Target, a DinB-like domain-containing protein from Bacteroidota: MKDIADQLRSIINIYSPRLTSIPGSEFEIKPLPNKWSKKEILGHLVDSAQNNARRFVVAQYENSPLIEYDQDKWVSISHYQSYHSSDLIQVWILLNRHICRILEHMPPETVTRTCKTGHAEEHTLEWIAKDYVRHLMHHLNQILPPANSY

Starting design, a 68-residue minibinder: QTLEEIIEEIARSPEPLEAFFNANYLYRMENGLDDGDDDGDADGDDAAAAADDDDDDLWMREFRRLTQ

The site is largely helical. The binder's helix 2 sets F21 against target S10, I11, I14 and M137, while helix 3 covers target D3, D6 and Q7. An acidic loop between these helices reaches target R134, and helix 1 meets the target's last residue, Y150.

All structures and binding outcomes here are computed, not measured. Each mutant is made from, and compared with, the best design so far, called the parent sequence.

## Mutant 1

Is R28D/D41E/F63W predicted to impair binding?

Yes, predicted binding is impaired, and the changes are dropped. In the parent sequence, R28 lies against target R134, D41 grazes target Q71, and F63 rests on target D6 and Q7. The mutant cannot be placed reliably on the target, so no single change can be blamed.

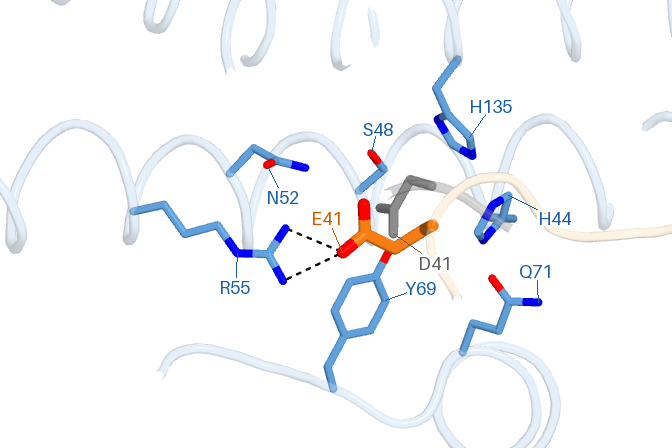
D41E is shown with the old side chain gray, the new one orange, and target residues including R55, Y69, Q71 and H135 blue. In every panel, a dashed line is a polar contact in that particular model; the text counts only contacts that most of the models share.

## Mutant 2

Which direction does computed affinity move with D46G/D56E?

Upward, by prediction, and this becomes the parent sequence. Loop residue D46 only brushes target H135, and G46 has no lasting contact; nor does helix 3 position 56, before or after. Binder L26 loses its packing against target P146. These contacts do not explain the gain.

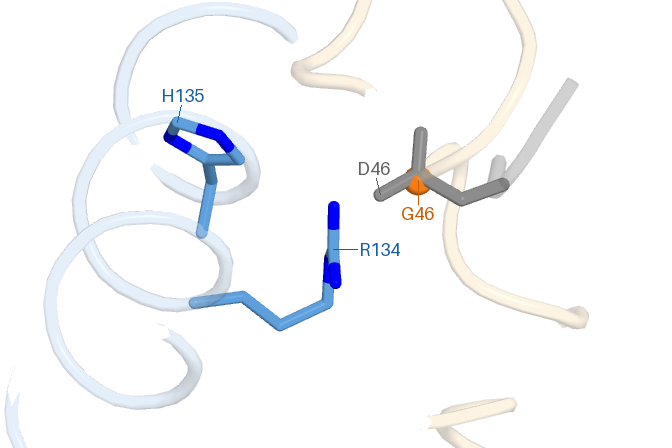
D46G is shown with target R134 and H135.

## Mutant 3

Is L17I/D38L/D39Y bad news for modelled binding?

Yes, predicted binding suffers badly, and the parent sequence stays. Beforehand, binder L17 skims target I14, D38 has no stable partner, and D39 leans on target H139. No dependable placement emerges afterward. Bulky replacements for two loop aspartates may suit this polar surface poorly, though L17I could contribute.

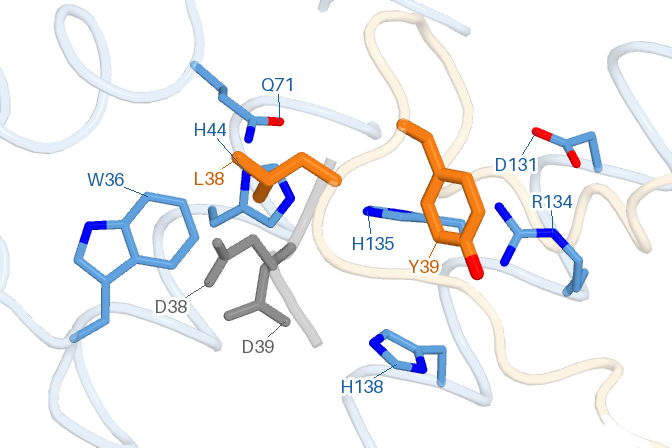
D39Y and D38L are overlaid on the earlier pose, near target W36, R134, H135 and H138.

## Mutant 4

Would I10V/D34I be expected to bind better or worse than the parent sequence?

Worse, in the prediction, so it is set aside. Binder position 10 has no persistent contact either way. In the loop, D34 forms a salt bridge with target R134, whereas I34 merely lies against it. Losing that charge pairing is the likeliest cause.

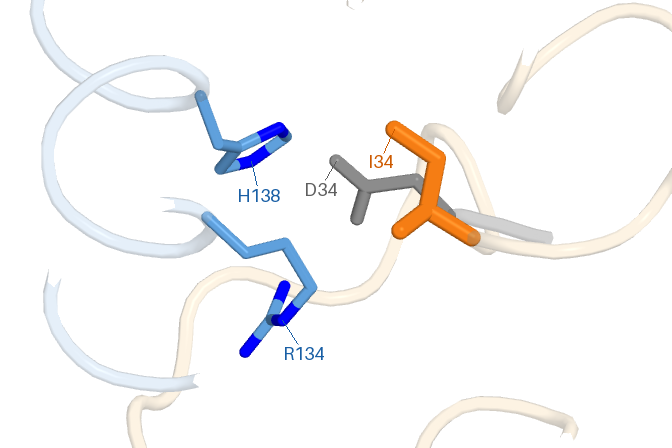
D34I is shown beside target R134 and H138.

## Mutant 5

Is F21S/D41L/F63N predicted to hold onto the target as well as before?

No, its predicted hold is far weaker, and it is discarded. Binder F21 normally covers target Q7, S10, I11, I14 and M137, and F63 covers target D6, Q7 and S10. Binder D41 hydrogen-bonds to target Y69 and has a backbone hydrogen bond with target H135. The mutant's placement is uncertain. Small polar side chains probably cannot replace the rings, and leucine's side chain cannot hydrogen-bond, but the effects are not separated.

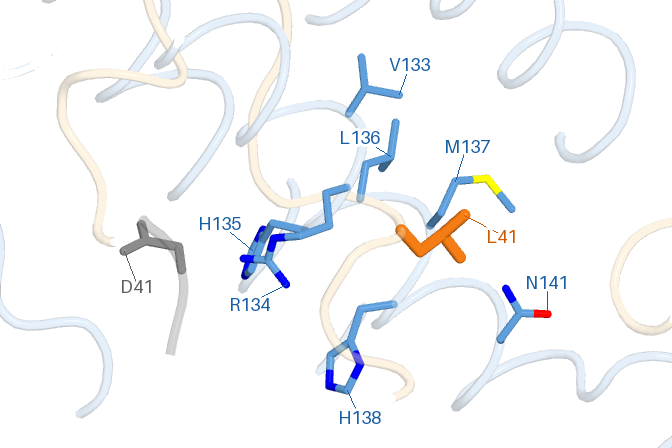
D41L is overlaid on the earlier pose, near target R134, H135, M137 and H138.

## Mutant 6

Does I10V/N24Q/G36A impair computed binding?

No, it improves predicted binding, and all three changes carry forward. Binder V10 now grazes target Y150, and A36 adds a light touch on target Q142 to the existing one on H138. Position 24 stays out of steady contact, while binder L26 gains packing against target Y150. A snugger fit may explain the gain. Since I10V is tolerated here, D34I looks more responsible for mutant 4.

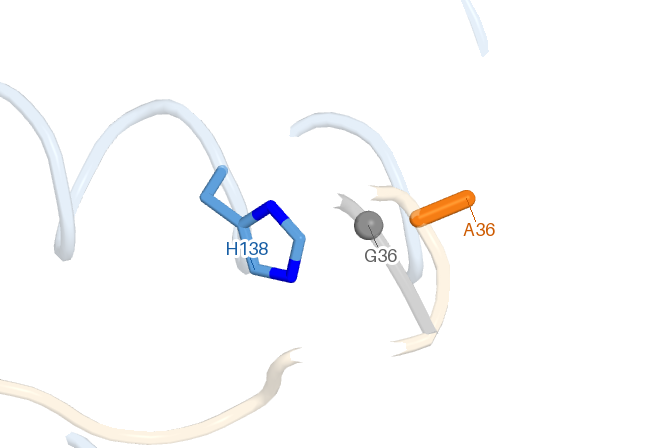
G36A is shown next to target H138.

## Mutant 7

Which way does predicted affinity move with S13A/D45A?

Nowhere much; the prediction stays put, as does the parent sequence. Binder position 13 loses a faint contact with target Y150, and position 45 brushes target H119 as either aspartate or alanine. Neither polar side chain appears to contribute much.

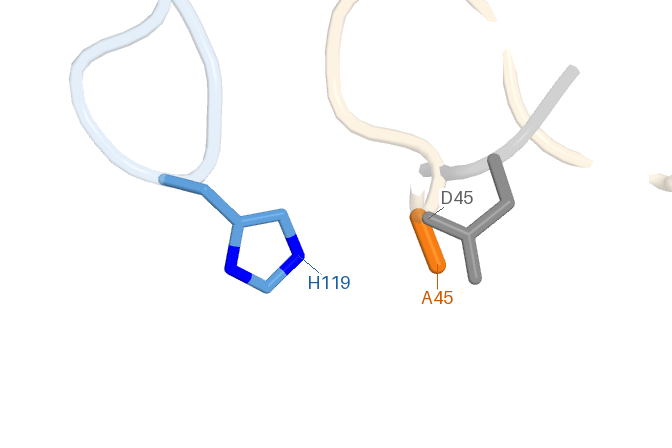
D45A is shown next to target H119.

## Mutant 8

Is I6P/L26I bad news for predicted binding?

Yes, modelled binding suffers greatly, and both changes are dropped. Binder I6 sits against target Y150, but P6 does not. I26 keeps leucine's contact with that tyrosine, while binder A23 loses its own. Proline lacks the backbone NH that helical hydrogen bonding needs, so it may distort helix 1, although L26I is not cleared.

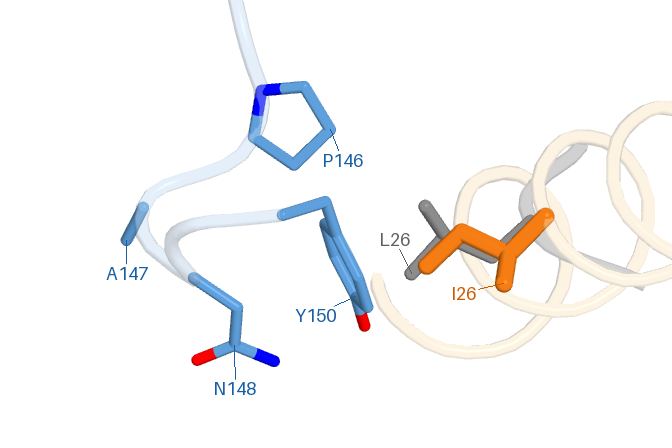
L26I is shown with target P146, A147, N148 and Y150.

## Mutant 9

Would R12K/R28S/A36D be predicted to bind better or worse than the parent sequence?

Far worse, as computed, so it goes no further. Binder R12 has no stable target partner, R28 lies along target R134, and A36 skims target H138 and Q142. The mutant has no trustworthy placement. Mutant 1 also shortens R28, hinting that this long side chain packs usefully despite facing another positive charge, but neither mutant isolates it.

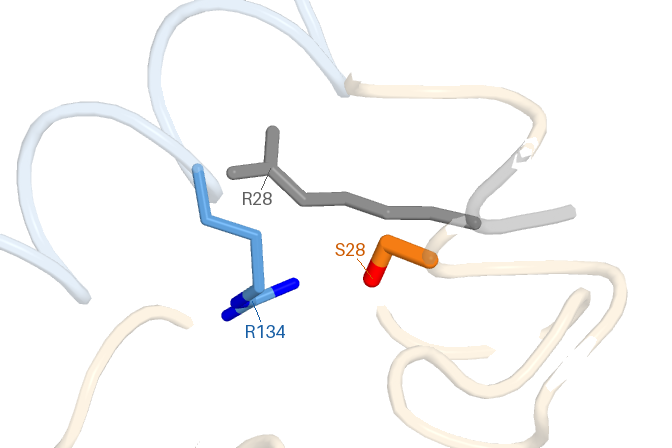
R28S is shown beside target R134.

## Mutant 10

In the model, does N22M/F63W still hold on as well as before?

Yes, about as well by prediction, and the parent sequence is retained. Binder N22 hydrogen-bonds to target Y15 and contacts P146; M22 rests on target N141 instead. Binder W63 keeps target D6 and Q7 and exchanges S10 for D3, while binder D43 gains contact with target E68. Either aromatic ring seems workable at position 63, which shifts suspicion in mutant 1 toward R28D or D41E.

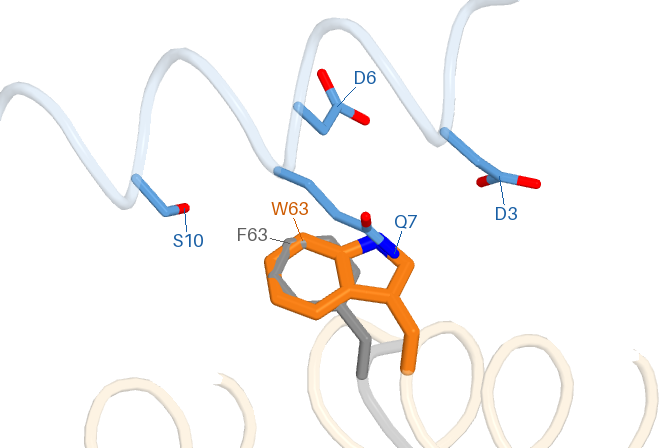
F63W is shown with target D3, D6, Q7 and S10.

## Mutant 11

Does I7F/D45A impair modelled binding?

No, predicted binding improves, and the pair joins the parent sequence. Position 7 in helix 1 has no lasting target contact before or after, and A45 loses aspartate's slight touch on target H119. The contacts leave the gain unexplained. The neutral result with D45A in mutant 7 points tentatively to I7F, perhaps acting within the binder's fold.

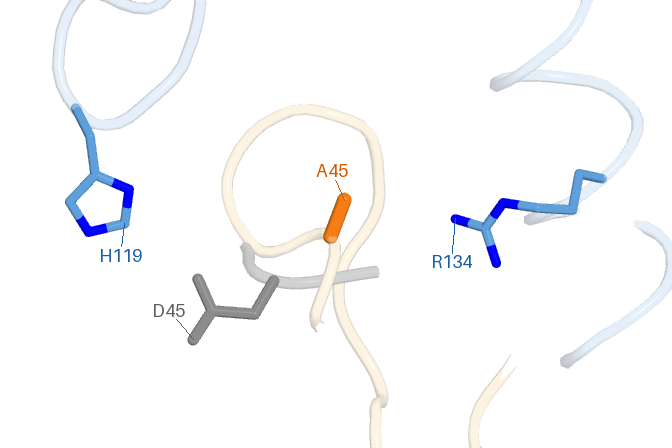
D45A is shown with target H119 and R134.

## Mutant 12

Which direction does expected affinity move with A11E/A51L?

Nowhere; predicted affinity is about the same, and neither change is kept. Position 11 in helix 1 and position 51 in the loop engage no target residue consistently in either form. Binder F63 loses contact with target S10, apparently at little cost.

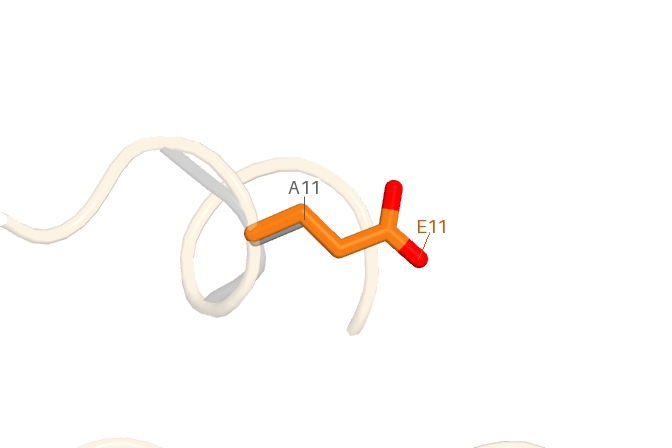
A11E is shown with no target residue close enough to draw.

## Mutant 13

Is M29I/G40H/E62S bad news for computed binding?

No, good news: predicted binding rises, and this becomes the parent sequence. Binder G40 only grazes target Q71, R134 and H135. H40 rests against target W36, hydrogen-bonds to D72 and makes a backbone hydrogen bond with Q71. Binder positions 29 and 62 remain without steady contacts.

Nearby, binder D39 gains a salt bridge to target K35, and binder D41 gains one to target R134 plus packing on H138. Binder N22 and D34 lose packing against target P146 and R134 respectively, and D39 loses a backbone hydrogen bond with target H135. Histidine, both ring-shaped and polar, plausibly seats the loop better, though it is not tested alone.

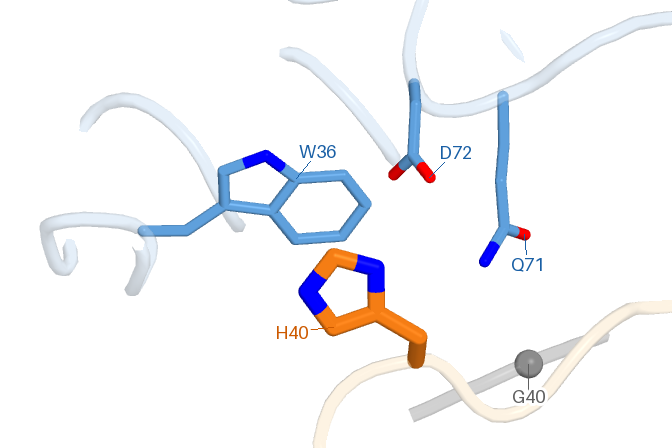
G40H is shown with target W36, Q71 and D72, the old binder overlaid on the new pose.

## Mutant 14

Would D34Q/H40E/D43N be expected to bind better or worse than the parent sequence?

Worse, by prediction, so it is not kept. Binder Q34 retains a hydrogen bond to target H138 but loses the salt bridge to R134. Binder E40 merely brushes target Q71, giving up W36 and D72. Binder D43 pairs with target R55 and hydrogen-bonds to S48, N52 and Y69; N43 instead lies against target E68 and Y69, bonding to the latter's backbone. Binder D41 also loses its salt bridge. Several broken polar links probably share the blame.

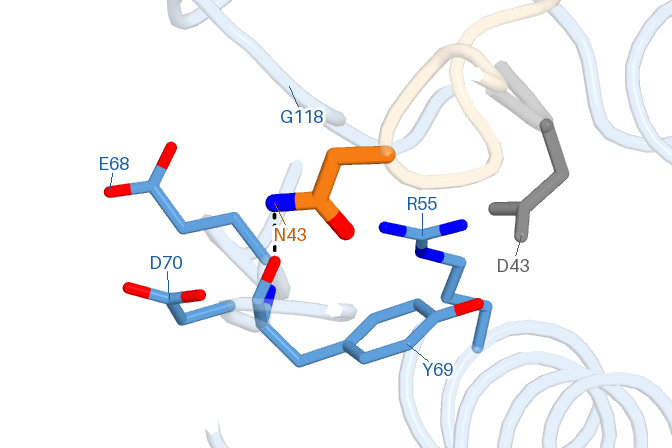
D43N is shown with target R55, E68 and Y69, the old binder overlaid on the new pose.

## Mutant 15

Is R28H/A42L/D43K predicted to hold on as well as before?

No, its modelled hold is much poorer, and the parent sequence stands. Binder K43 puts a positive charge near target R55, where aspartate makes a salt bridge, and H28 retains only a trace of arginine's packing on target R134. New backbone hydrogen bonds link K43 with target T117 and L42 with target R134, but binder D41 loses its salt bridge and I6 leaves target Y150. Charge reversal at position 43 is a likely contributor.

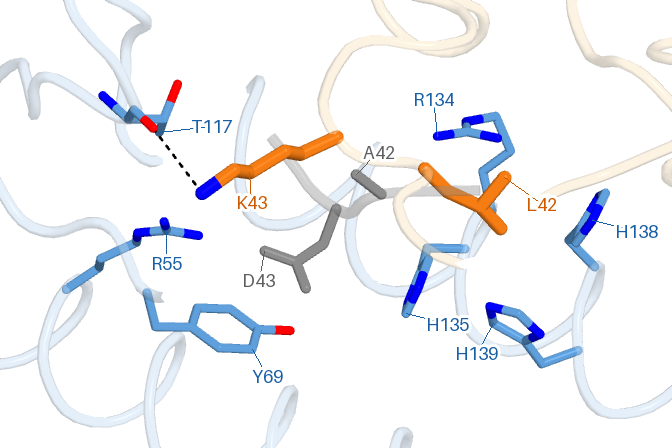
D43K and A42L are shown with target residues including R55, Y69, T117 and R134.

## Mutant 16

Does N22D/D41E impair predicted binding?

Yes, computed binding is severely impaired, and the changes are rejected. Binder D22 trades the hydrogen bond to target Y15 for a salt bridge with R18 and contact with P146. Binder E41 keeps aspartate's partners and adds a backbone hydrogen bond with target H44.

However, the whole binder shifts. Its L17, F20 and F21 gain contacts with target I14, M137 and Y15 respectively, but F21 slips off target Q7 and S10, and I6 off target Y150. Attractive local contacts may come at the expense of overall fit; which change drives the shift is unclear.

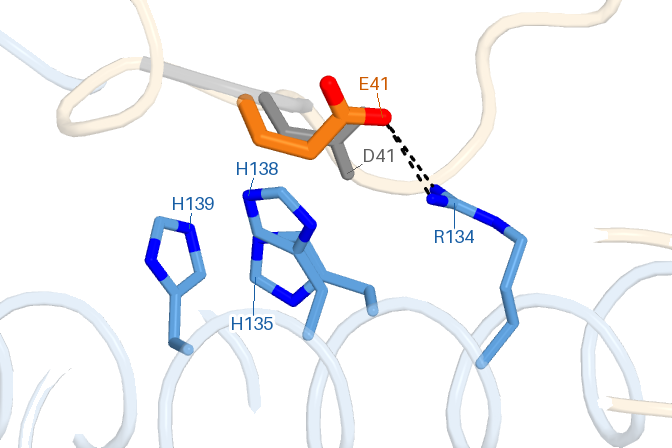
D41E is shown with target R134, H135, H138 and H139.

## What the target wants

The best design is mutant 13, predicted to bind far better than the start, with a confidently modelled interface. It carries I7F/I10V/N24Q/M29I/G36A/G40H/D45A/D46G/D56E/E62S.

Final sequence: QTLEEIFEEVARSPEPLEAFFNAQYLYRIENGLDDADDDHDADGAGAAAAADDDDEDLWMRSFRRLTQ

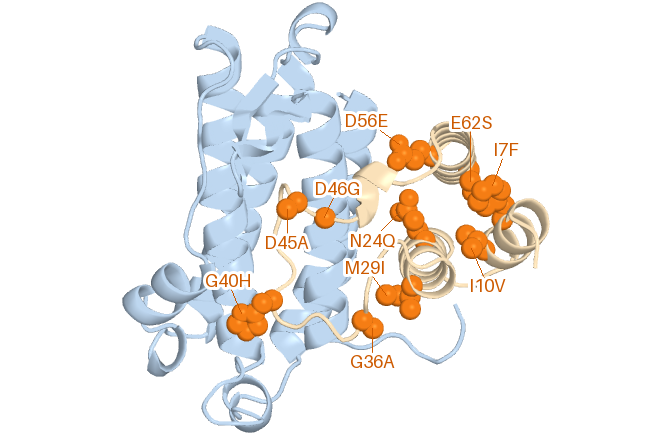
The final complex is shown with the target pale blue, the binder pale orange, and side chains that differ from the start as orange spheres.

The predictions favor a binder loop with aspartates facing the target's positive charges: D34 and D41 at target R134, D39 at target K35, and D43 at target R55 and its polar neighbors. Histidine at binder position 40 appears to suit target W36 and D72. Placement seems to matter more than total charge, since binder D45 and D46 are dispensable.

On the helices, the predictions favor aromatic rings at position 21, over target I11, I14 and M137, and at position 63, over target D6 and Q7. Nonpolar binder residues I6, V10, A19 and A23 gather around target Y150, and the long R28 lies along target R134. Binder E18, E56 and R64 add salt bridges to target R18, K130, and D3 and D6, respectively.

The predictions argue against neutralizing or reversing the paired aspartates, lengthening D41, shrinking F21, F63 or R28, and putting proline in helix 1. Each caution is an inference, because every mutant carries more than one change.